# Mutations in a nanobody designed against the toxin RelE

The target was the addiction module toxin RelE from Acetobacteraceae: MTDISGSSDDEQKVYKVEFDDEALEEWDALDGSIRKQFLKKLQKLKHNPYSPGNALTGGLAGYYKIKLRDVGYRLVYSIEEDRIVIFVLAVGRREDSEVYAEAMSRQK

The starting nanobody was: QVQLQESGGGLVQPGGSLRLSCAASGTILSDTSNGWYRQAPGKERELVASIRSDGSTKYAESVEGRFTISRDNVKNTLYLQMNSLKPEDTAMYYCRDLLYSSWGQGTQVTVSS

Predicted complex (target, then binder):
Amino acid sequence: MTDISGSSDDEQKVYKVEFDDEALEEWDALDGSIRKQFLKKLQKLKHNPYSPGNALTGGLAGYYKIKLRDVGYRLVYSIEEDRIVIFVLAVGRREDSEVYAEAMSRQK
Amino acid sequence: QVQLQESGGGLVQPGGSLRLSCAASGTILSDTSNGWYRQAPGKERELVASIRSDGSTKYAESVEGRFTISRDNVKNTLYLQMNSLKPEDTAMYYCRDLLYSSWGQGTQVTVSS
């Protein structure tokens, strides 16, 4: 039998995207081409944001990243399952190391 | 391709009310946070009210209790109900979709006797 009620709807969730206030400033400051690349990845993640290959470790265990390999940008997010939200903690360049430091300071 | 169109501005007396609308296309407003901002001549654009994807809201202290932000997810339209208007509320009002970092063209609100 096909999925019914809560099980089917839960497994077909489409996550919304929200931003930490400081992460929004970083998002707004991105070059448009970089933002478009993140948007493409976010659209895919909205159907299943739990990805072991994107999982972070250490002080950011339980959080995830999006990598833009060609341009060296990172986006750090958490998943707020009770709200069905991808919550963006930080956005920035990897070589600055600032993106992960900022994400750690913004943890809840 | 994101387009935001504000409407509902105008001239109103102090103490009056206006309802601003922002019709959106090319984005789904309920997928992220949206907000109303305003800019008076010679001042920086400031946040007036925001609404998150779950419907929770935030307001600037200067408008709390007088303004109400809401969203109609069927019409994909953002609203700002402005009550008890003051001359200090005179500004160009803009709606914004935070995910695409998109702005509308603005609608003028003028409060004067």
């Amino acid at each position: 039998m096909t999925d019914i009620s809560g099980s089917s709807d839960d497994e077909q969730k489409v996550y919304k995207v929200e931003f930490d206030d400081e992460a929004l400033e970083e998002w707004d400051a991105l070059d448009g081409s970089i933002r478009k690349q993140f948007l493409k990845k976010l659209q895919k993640l909205k159907h299943n944001p739990y990805s072991p290959g994107n999982a972070l470790t250490g002080g950011l265990a339980g959080y995830y990243k999006i990598k833009l390999r060609d341009v060296g940008y990172r986006l750090v997010y958490s998943i707020e399952e009770d709200r069905i939200v991808i919550f963006v903690l930080a956005v920035g360049r990897r070589e600055d190391s600032e993106v992960y430091a900022e994400a750690m300071s913004r943890q809840k | 391709q994101v387009q935001l169109q504000e409407s509902g501005g105008g001239l109103v007396q102090p103490g009056g009310s206006l309802r601003l609308s922002c019709a959106a296309s090319g984005t789904i407003l309920s997928d992220t946070s949206n907000g109303w901002y305003r800019q008076a001549p010679g001042k920086e654009r400031e946040l007036v009210a925001s609404i998150r994807s779950d419907g929770s809201t935030k307001y600037a202290e200067s408008v709390e209790g007088r303004f109400t932000i809401s969203r109609d997810n069927v019409k994909n339209t953002l609203y700002l109900q402005m009550n008890s208007l003051k001359p200090e509320d005179t500004a160009m009002y803009y709606c914004r979709d935070l995910l695409y970092s998109s702005w509308g063209q603005g609608t003028q609100v003028t409060v004067s006797s």

The site comprised target strand residues Lys16 to Phe19 and Val85, loop residue Arg83, and helical residues Leu24, Trp27, Asp28, Arg35 and Leu39. The binder's CDR1 and CDR2 loops lay against the strands, while CDR3 reached the helices. Numbering is sequential along each chain rather than by an antibody scheme, and residues belong to the binder unless marked as the target's. All structures and effects on binding were computed estimates, not measurements.

## Thr32Ser, Ser53Tyr, Lys58Trp

With serine in place of Thr32, tyrosine in place of Ser53 and tryptophan in place of Lys58, the binder showed a large predicted loss in affinity relative to the start. Thr32 had hydrogen-bonded to the target's Val17 backbone and Ser53 to target Glu18, while Lys58 had paired with target Asp21. No reliable complex emerged to show which loss mattered.

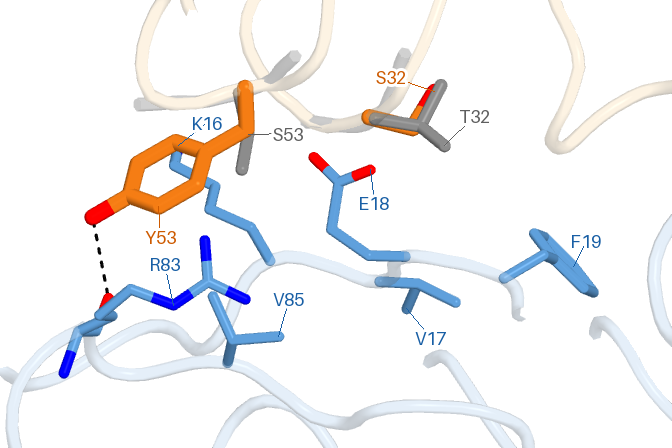
Tyrosine in place of Ser53 and serine in place of Thr32, with old side chains gray, new ones orange and target residues, including Val17 and Glu18, blue. Throughout, dashed lines are the polar contacts of just the one model drawn; some don't hold up in repeat predictions, and the text doesn't count them.

## Thr32Phe, Ser53Asn, Leu98Phe

Once the sequence held phenylalanine in place of both Thr32 and Leu98, and asparagine in place of Ser53, predicted affinity was far lower. Leu98 had rested against target Leu24. The larger side chains may have crowded the interface, but the binder's placement was uncertain.

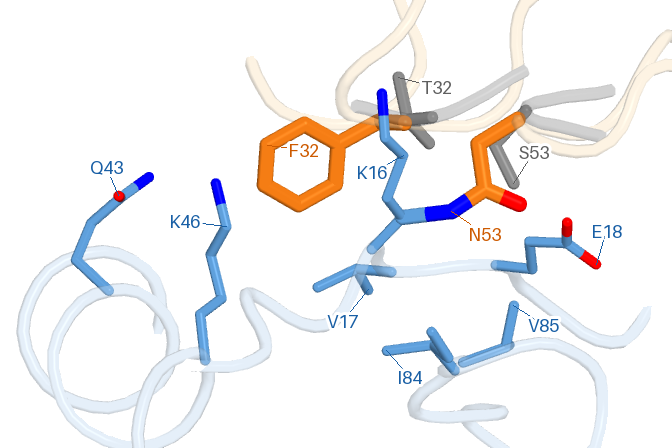
Asparagine in place of Ser53 and phenylalanine in place of Thr32, with target Lys16, Val17 and Glu18.

## Arg52Ser

With serine in place of Arg52, the binder was expected to bind about as well as before. An unfavorable approach to positively charged target Arg83 disappeared, and Asp31 gained a salt bridge to target Lys16, without evident benefit. The starting design remained the running best.

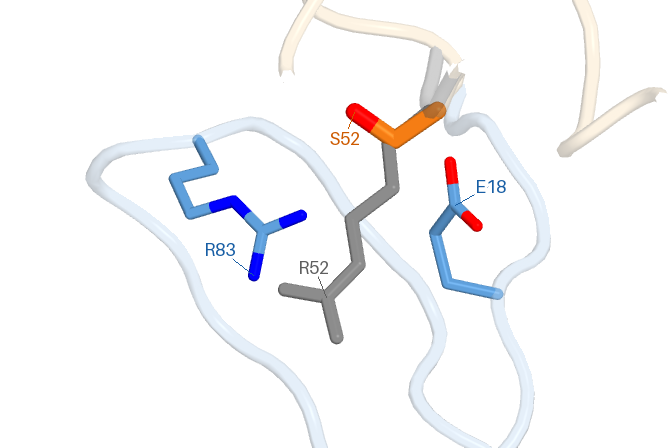
Serine in place of Arg52, with target Glu18 and Arg83.

## Thr32Ser, Asp54Asn

Serine in place of Thr32 with asparagine in place of Asp54 appeared beneficial to predicted binding, and both were carried forward. Ser32 kept the hydrogen bond to the target's Val17 backbone, and Asp31 paired with target Lys16. However, salt bridges from position 54 to target Arg83 and from Lys58 to target Asp21 were lost, so the contacts did not readily explain the gain.

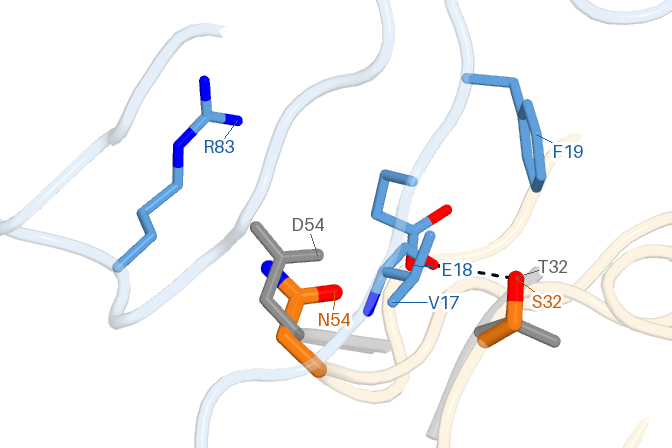
Serine in place of Thr32 and asparagine in place of Asp54, with target Val17 and Arg83.

## Ser53Leu, Tyr100His

After receiving leucine in place of Ser53 and histidine in place of Tyr100, the binder showed a large computed loss in affinity against the running best. His100 still touched target Leu39. Leu53 lay against target Lys16, Glu18 and Val85 but lacked serine's hydrogen bonds to that glutamate, and Ser33 lost its own. Covering a carboxylate without satisfying it was probably costly, although CDR3 also lost bonds to target Trp27 and Asp28.

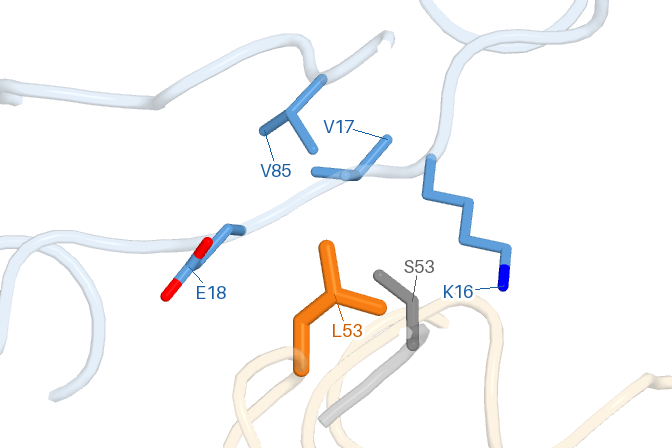
Leucine in place of Ser53, with target Lys16, Glu18 and Val85.

## Ser33Ala

Once alanine stood in place of Ser33, modelled affinity was far lower. Removing this one hydroxyl broke a hydrogen bond to target Glu18. The binder shifted, and although Arg52 reached target Phe19 and Asp21, Ser32 and Ser53 lost strand contacts. Ser33 therefore seemed to hold both loops in register.

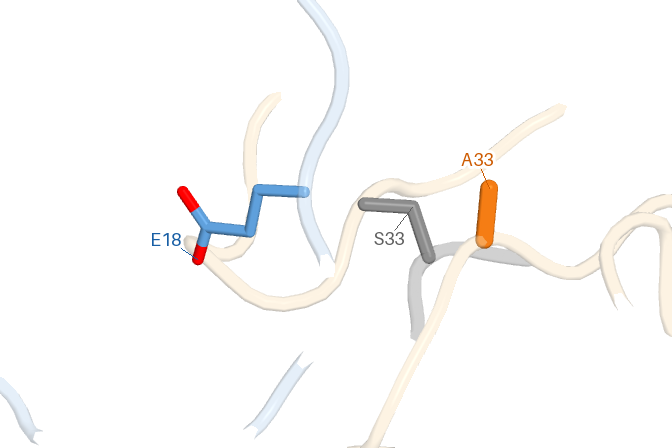
Alanine in place of Ser33, with target Glu18.

## Arg52Ser alongside Ser32 and Asn54

With serine in place of Arg52, the binder was now predicted to bind better and became the running best. Arginine had leaned on target Glu18 but lay near target Arg83, whereas serine only grazed the glutamate. Relieving that repulsion may have mattered more once Asp54 no longer offset the charge.

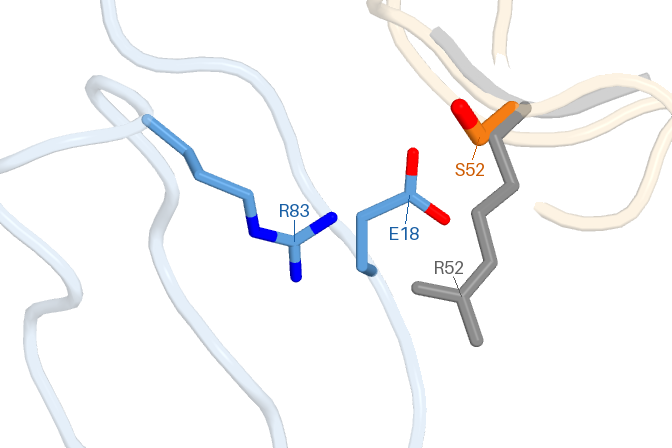
Serine in place of Arg52, with target Glu18 and Arg83.

## Ser32Ile, Ser101Lys

Isoleucine in place of Ser32 with lysine in place of Ser101 appeared severely detrimental to predicted binding. Ser101 had hydrogen-bonded to target Asp28 and rested against target Arg35. Lysine might have repelled that arginine, or isoleucine crowded the strand, but no dependable structure was obtained.

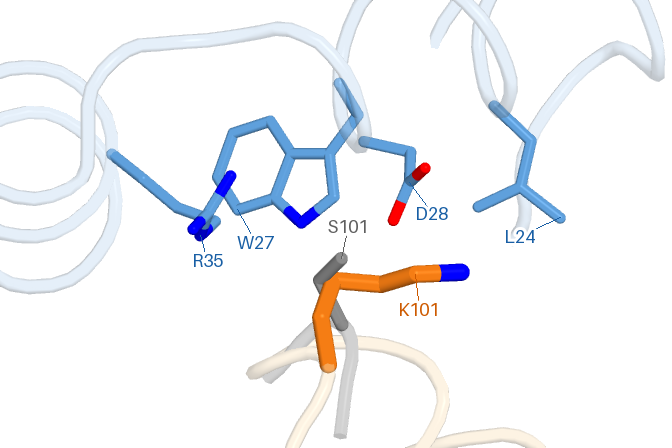
Lysine in place of Ser101, with target Asp28 and Arg35.

## Ser32Gly, Ser33Leu

After taking glycine in place of Ser32 and leucine in place of Ser33, the binder showed a steep fall in predicted affinity. Its position was unresolved, but neither new residue had a hydroxyl to offer the target's Val17 backbone or Glu18.

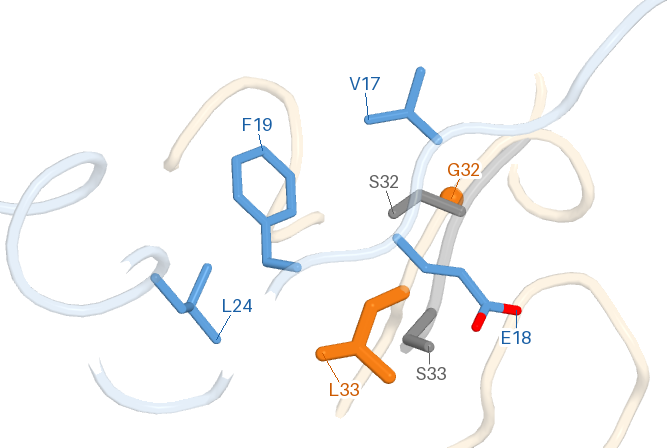
Leucine in place of Ser33 and glycine in place of Ser32, with target Val17 and Glu18.

## Ser32Thr, Ser52Glu, Ser101Tyr

Once the binder carried threonine in place of Ser32, glutamate in place of Ser52 and tyrosine in place of Ser101, computed affinity was much lower. Thr32 preserved the bond to the target backbone. Glu52 paired with target Arg83 but approached negatively charged target Glu18, while Tyr101 pressed against target Asp28 without hydrogen-bonding to it. Either change could have contributed.

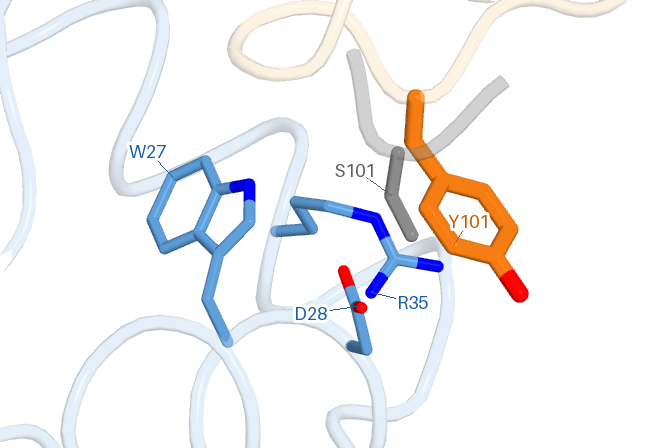
Tyrosine in place of Ser101, with target Trp27, Asp28 and Arg35.

## Asn54Asp

With aspartate in place of Asn54, expected binding was about the same, and asparagine was retained. Both residues only brushed target Arg83. This hinted that Ser32 underlay the earlier paired gain, although position 52 had since changed.

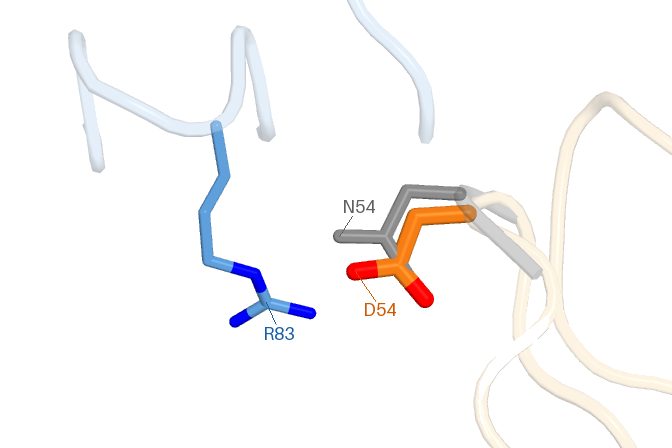
Aspartate in place of Asn54, with target Arg83.

## Leu99Arg, Ser101Asp

Arginine in place of Leu99 with aspartate in place of Ser101 appeared highly detrimental to modelled binding. Leu99 had nestled among target Val17, Phe19 and Leu39, a hydrophobic patch presumably unsuited to a charge. Asp101 might also have repelled target Asp28, but the complex was too uncertain to tell.

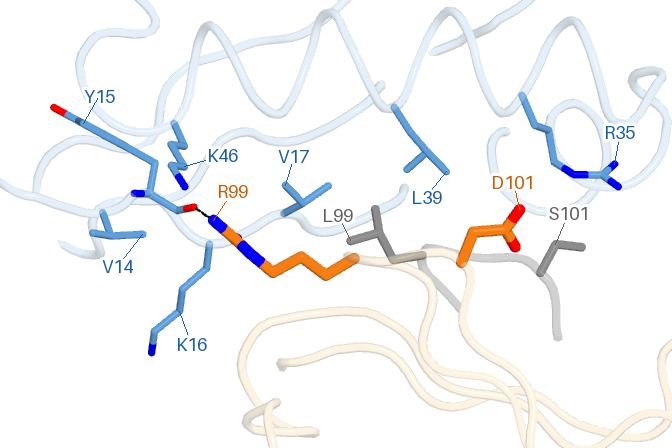
Arginine in place of Leu99 and aspartate in place of Ser101, with target Val17, Arg35 and Leu39.

## Ser30Gly, Ser33Gly, Ser52Lys

After a step putting glycine in place of both Ser30 and Ser33, and lysine in place of Ser52, the binder showed a large predicted loss in affinity. Positions 30 and 52 remained marginal contacts. As with alanine, position 33 lost its bond to target Glu18, and Ser32 and Ser53 lost strand hydrogen bonds, again suggesting dependence on that hydroxyl.

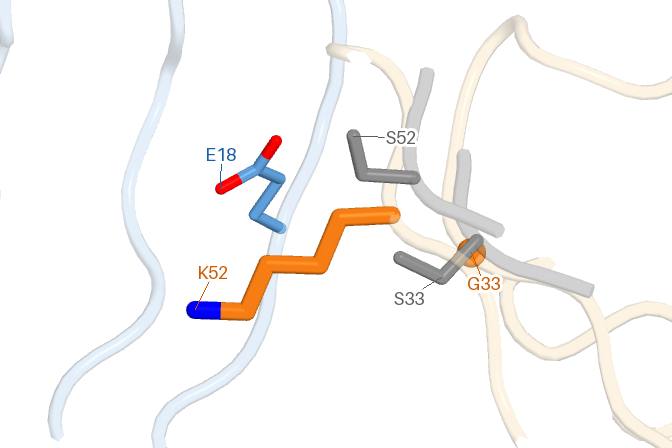
Glycine in place of Ser33 and lysine in place of Ser52, with target Glu18.

## Ser30Ile, Asn54Leu, Ser101Arg

Once the sequence held isoleucine in place of Ser30, leucine in place of Asn54 and arginine in place of Ser101, expected affinity was far lower. Ser30 and Asn54 had made little contact, so repulsion between Arg101 and target Arg35 was a candidate cause, though no trustworthy structure was available to check it.

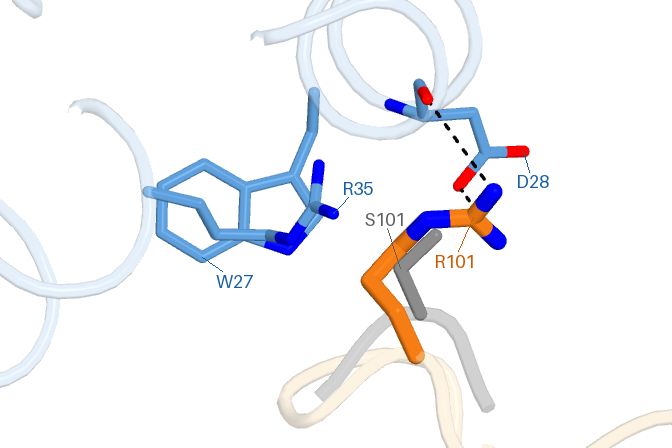
Arginine in place of Ser101, with target Asp28 and Arg35.

## Ser33Lys, Ser52Arg

With lysine in place of Ser33 and arginine in place of Ser52, the binder was predicted to bind far worse. Lys33 exchanged the hydrogen bond to target Glu18 for a salt bridge to target Asp21, and Arg52 found no stable partner. Ser32 and Ser53 again lost strand bonds, which the new charge pair apparently could not replace.

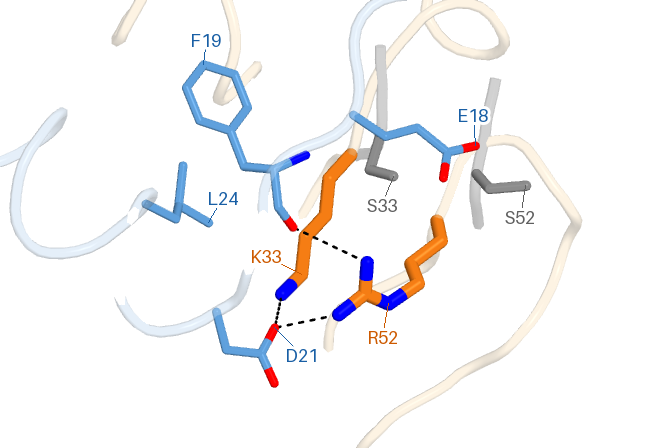
Lysine in place of Ser33 and arginine in place of Ser52, with target Glu18 and Asp21.

## Arg96Lys, Leu98Tyr, Ser101Ala

Lysine in place of Arg96, tyrosine in place of Leu98 and alanine in place of Ser101 together appeared beneficial to predicted binding and entered the running best. Lys96 kept the salt bridge to target Asp28. Tyr98 retained the contact with target Leu24 and the backbone hydrogen bond to target Trp27. Ala101 stayed against target Arg35 but gave up the bond to target Asp28. The aromatic ring may have improved packing, although no mutation was tested alone.

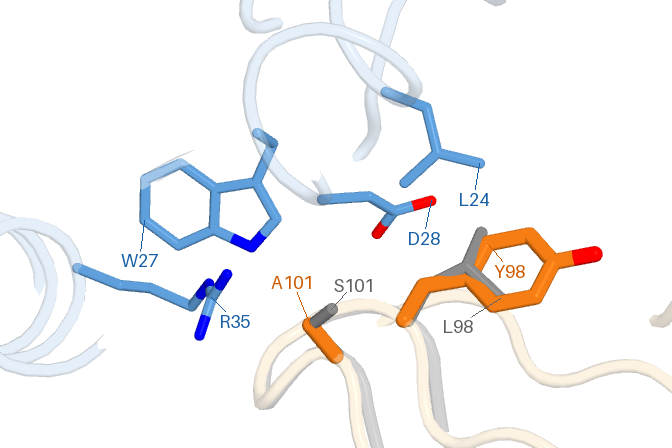
Tyrosine in place of Leu98 and alanine in place of Ser101, with target Leu24, Trp27, Asp28 and Arg35.

## Ser32Ala, Ser53Gly, Ala101Gln

After receiving alanine in place of Ser32, glycine in place of Ser53 and glutamine in place of Ala101, the binder showed a large computed loss in affinity. Gln101 spread across target Trp27, Asp28 and Arg35, but positions 32, 33 and 53 lost their hydrogen bonds to target Val17 and Glu18. New contacts elsewhere apparently failed to compensate.

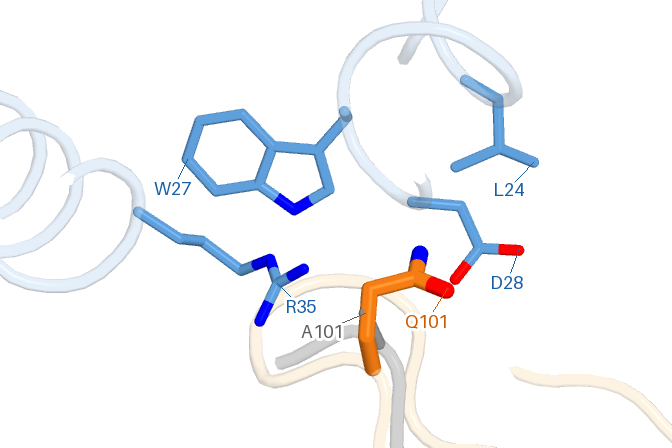
Glutamine in place of Ala101, with target Trp27, Asp28 and Arg35.

## Ser52Ala

Once alanine stood in place of Ser52, predicted affinity was essentially unchanged, and serine was kept. Both merely skimmed target Glu18, suggesting that this hydroxyl was dispensable.

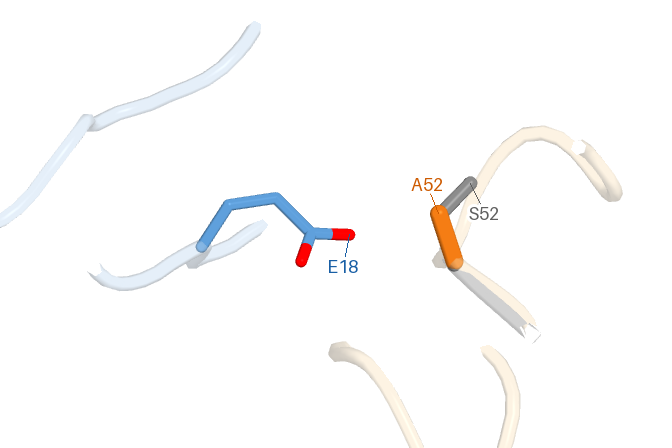
Alanine in place of Ser52, with target Glu18.

## Final design and interface preferences

The overall best design carried Ser32, Ser52, Asn54, Lys96, Tyr98 and Ala101. Its interface was confidently modelled, and its predicted binding was far better than that of the start.

Its sequence was: QVQLQESGGGLVQPGGSLRLSCAASGTILSDSSNGWYRQAPGKERELVASISSNGSTKYAESVEGRFTISRDNVKNTLYLQMNSLKPEDTAMYYCKDYLYASWGQGTQVTVSS

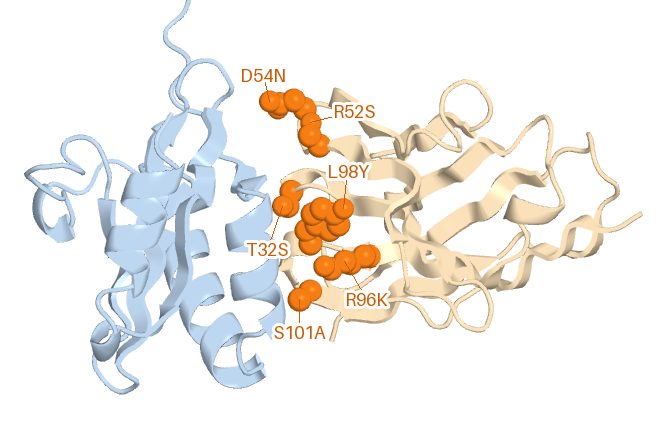
The final complex, with the target pale blue, the binder pale orange and side chains differing from the start as orange spheres.

Along the target strand, the predictions favored small hydroxyl side chains: Ser32 for the target's Val17 backbone, and Ser33 and Ser53 for target Glu18. Ser33 had the most direct support. Asp31 added a backbone bond to target Val17 and a salt bridge to target Lys16, while position 52 was best small and uncharged.

In CDR3, they favored a positive charge at 96 facing target Asp28, leucine at 99 in the hydrophobic patch, tyrosines at 98 and 100 against target Leu24 and Leu39, and a small neutral residue at 101 beside target Arg35. They argued against replacing Ser33 and, on the weaker evidence of combined mutations, against replacing Ser53, putting a charge at 99, or adding bulk or charge at 101.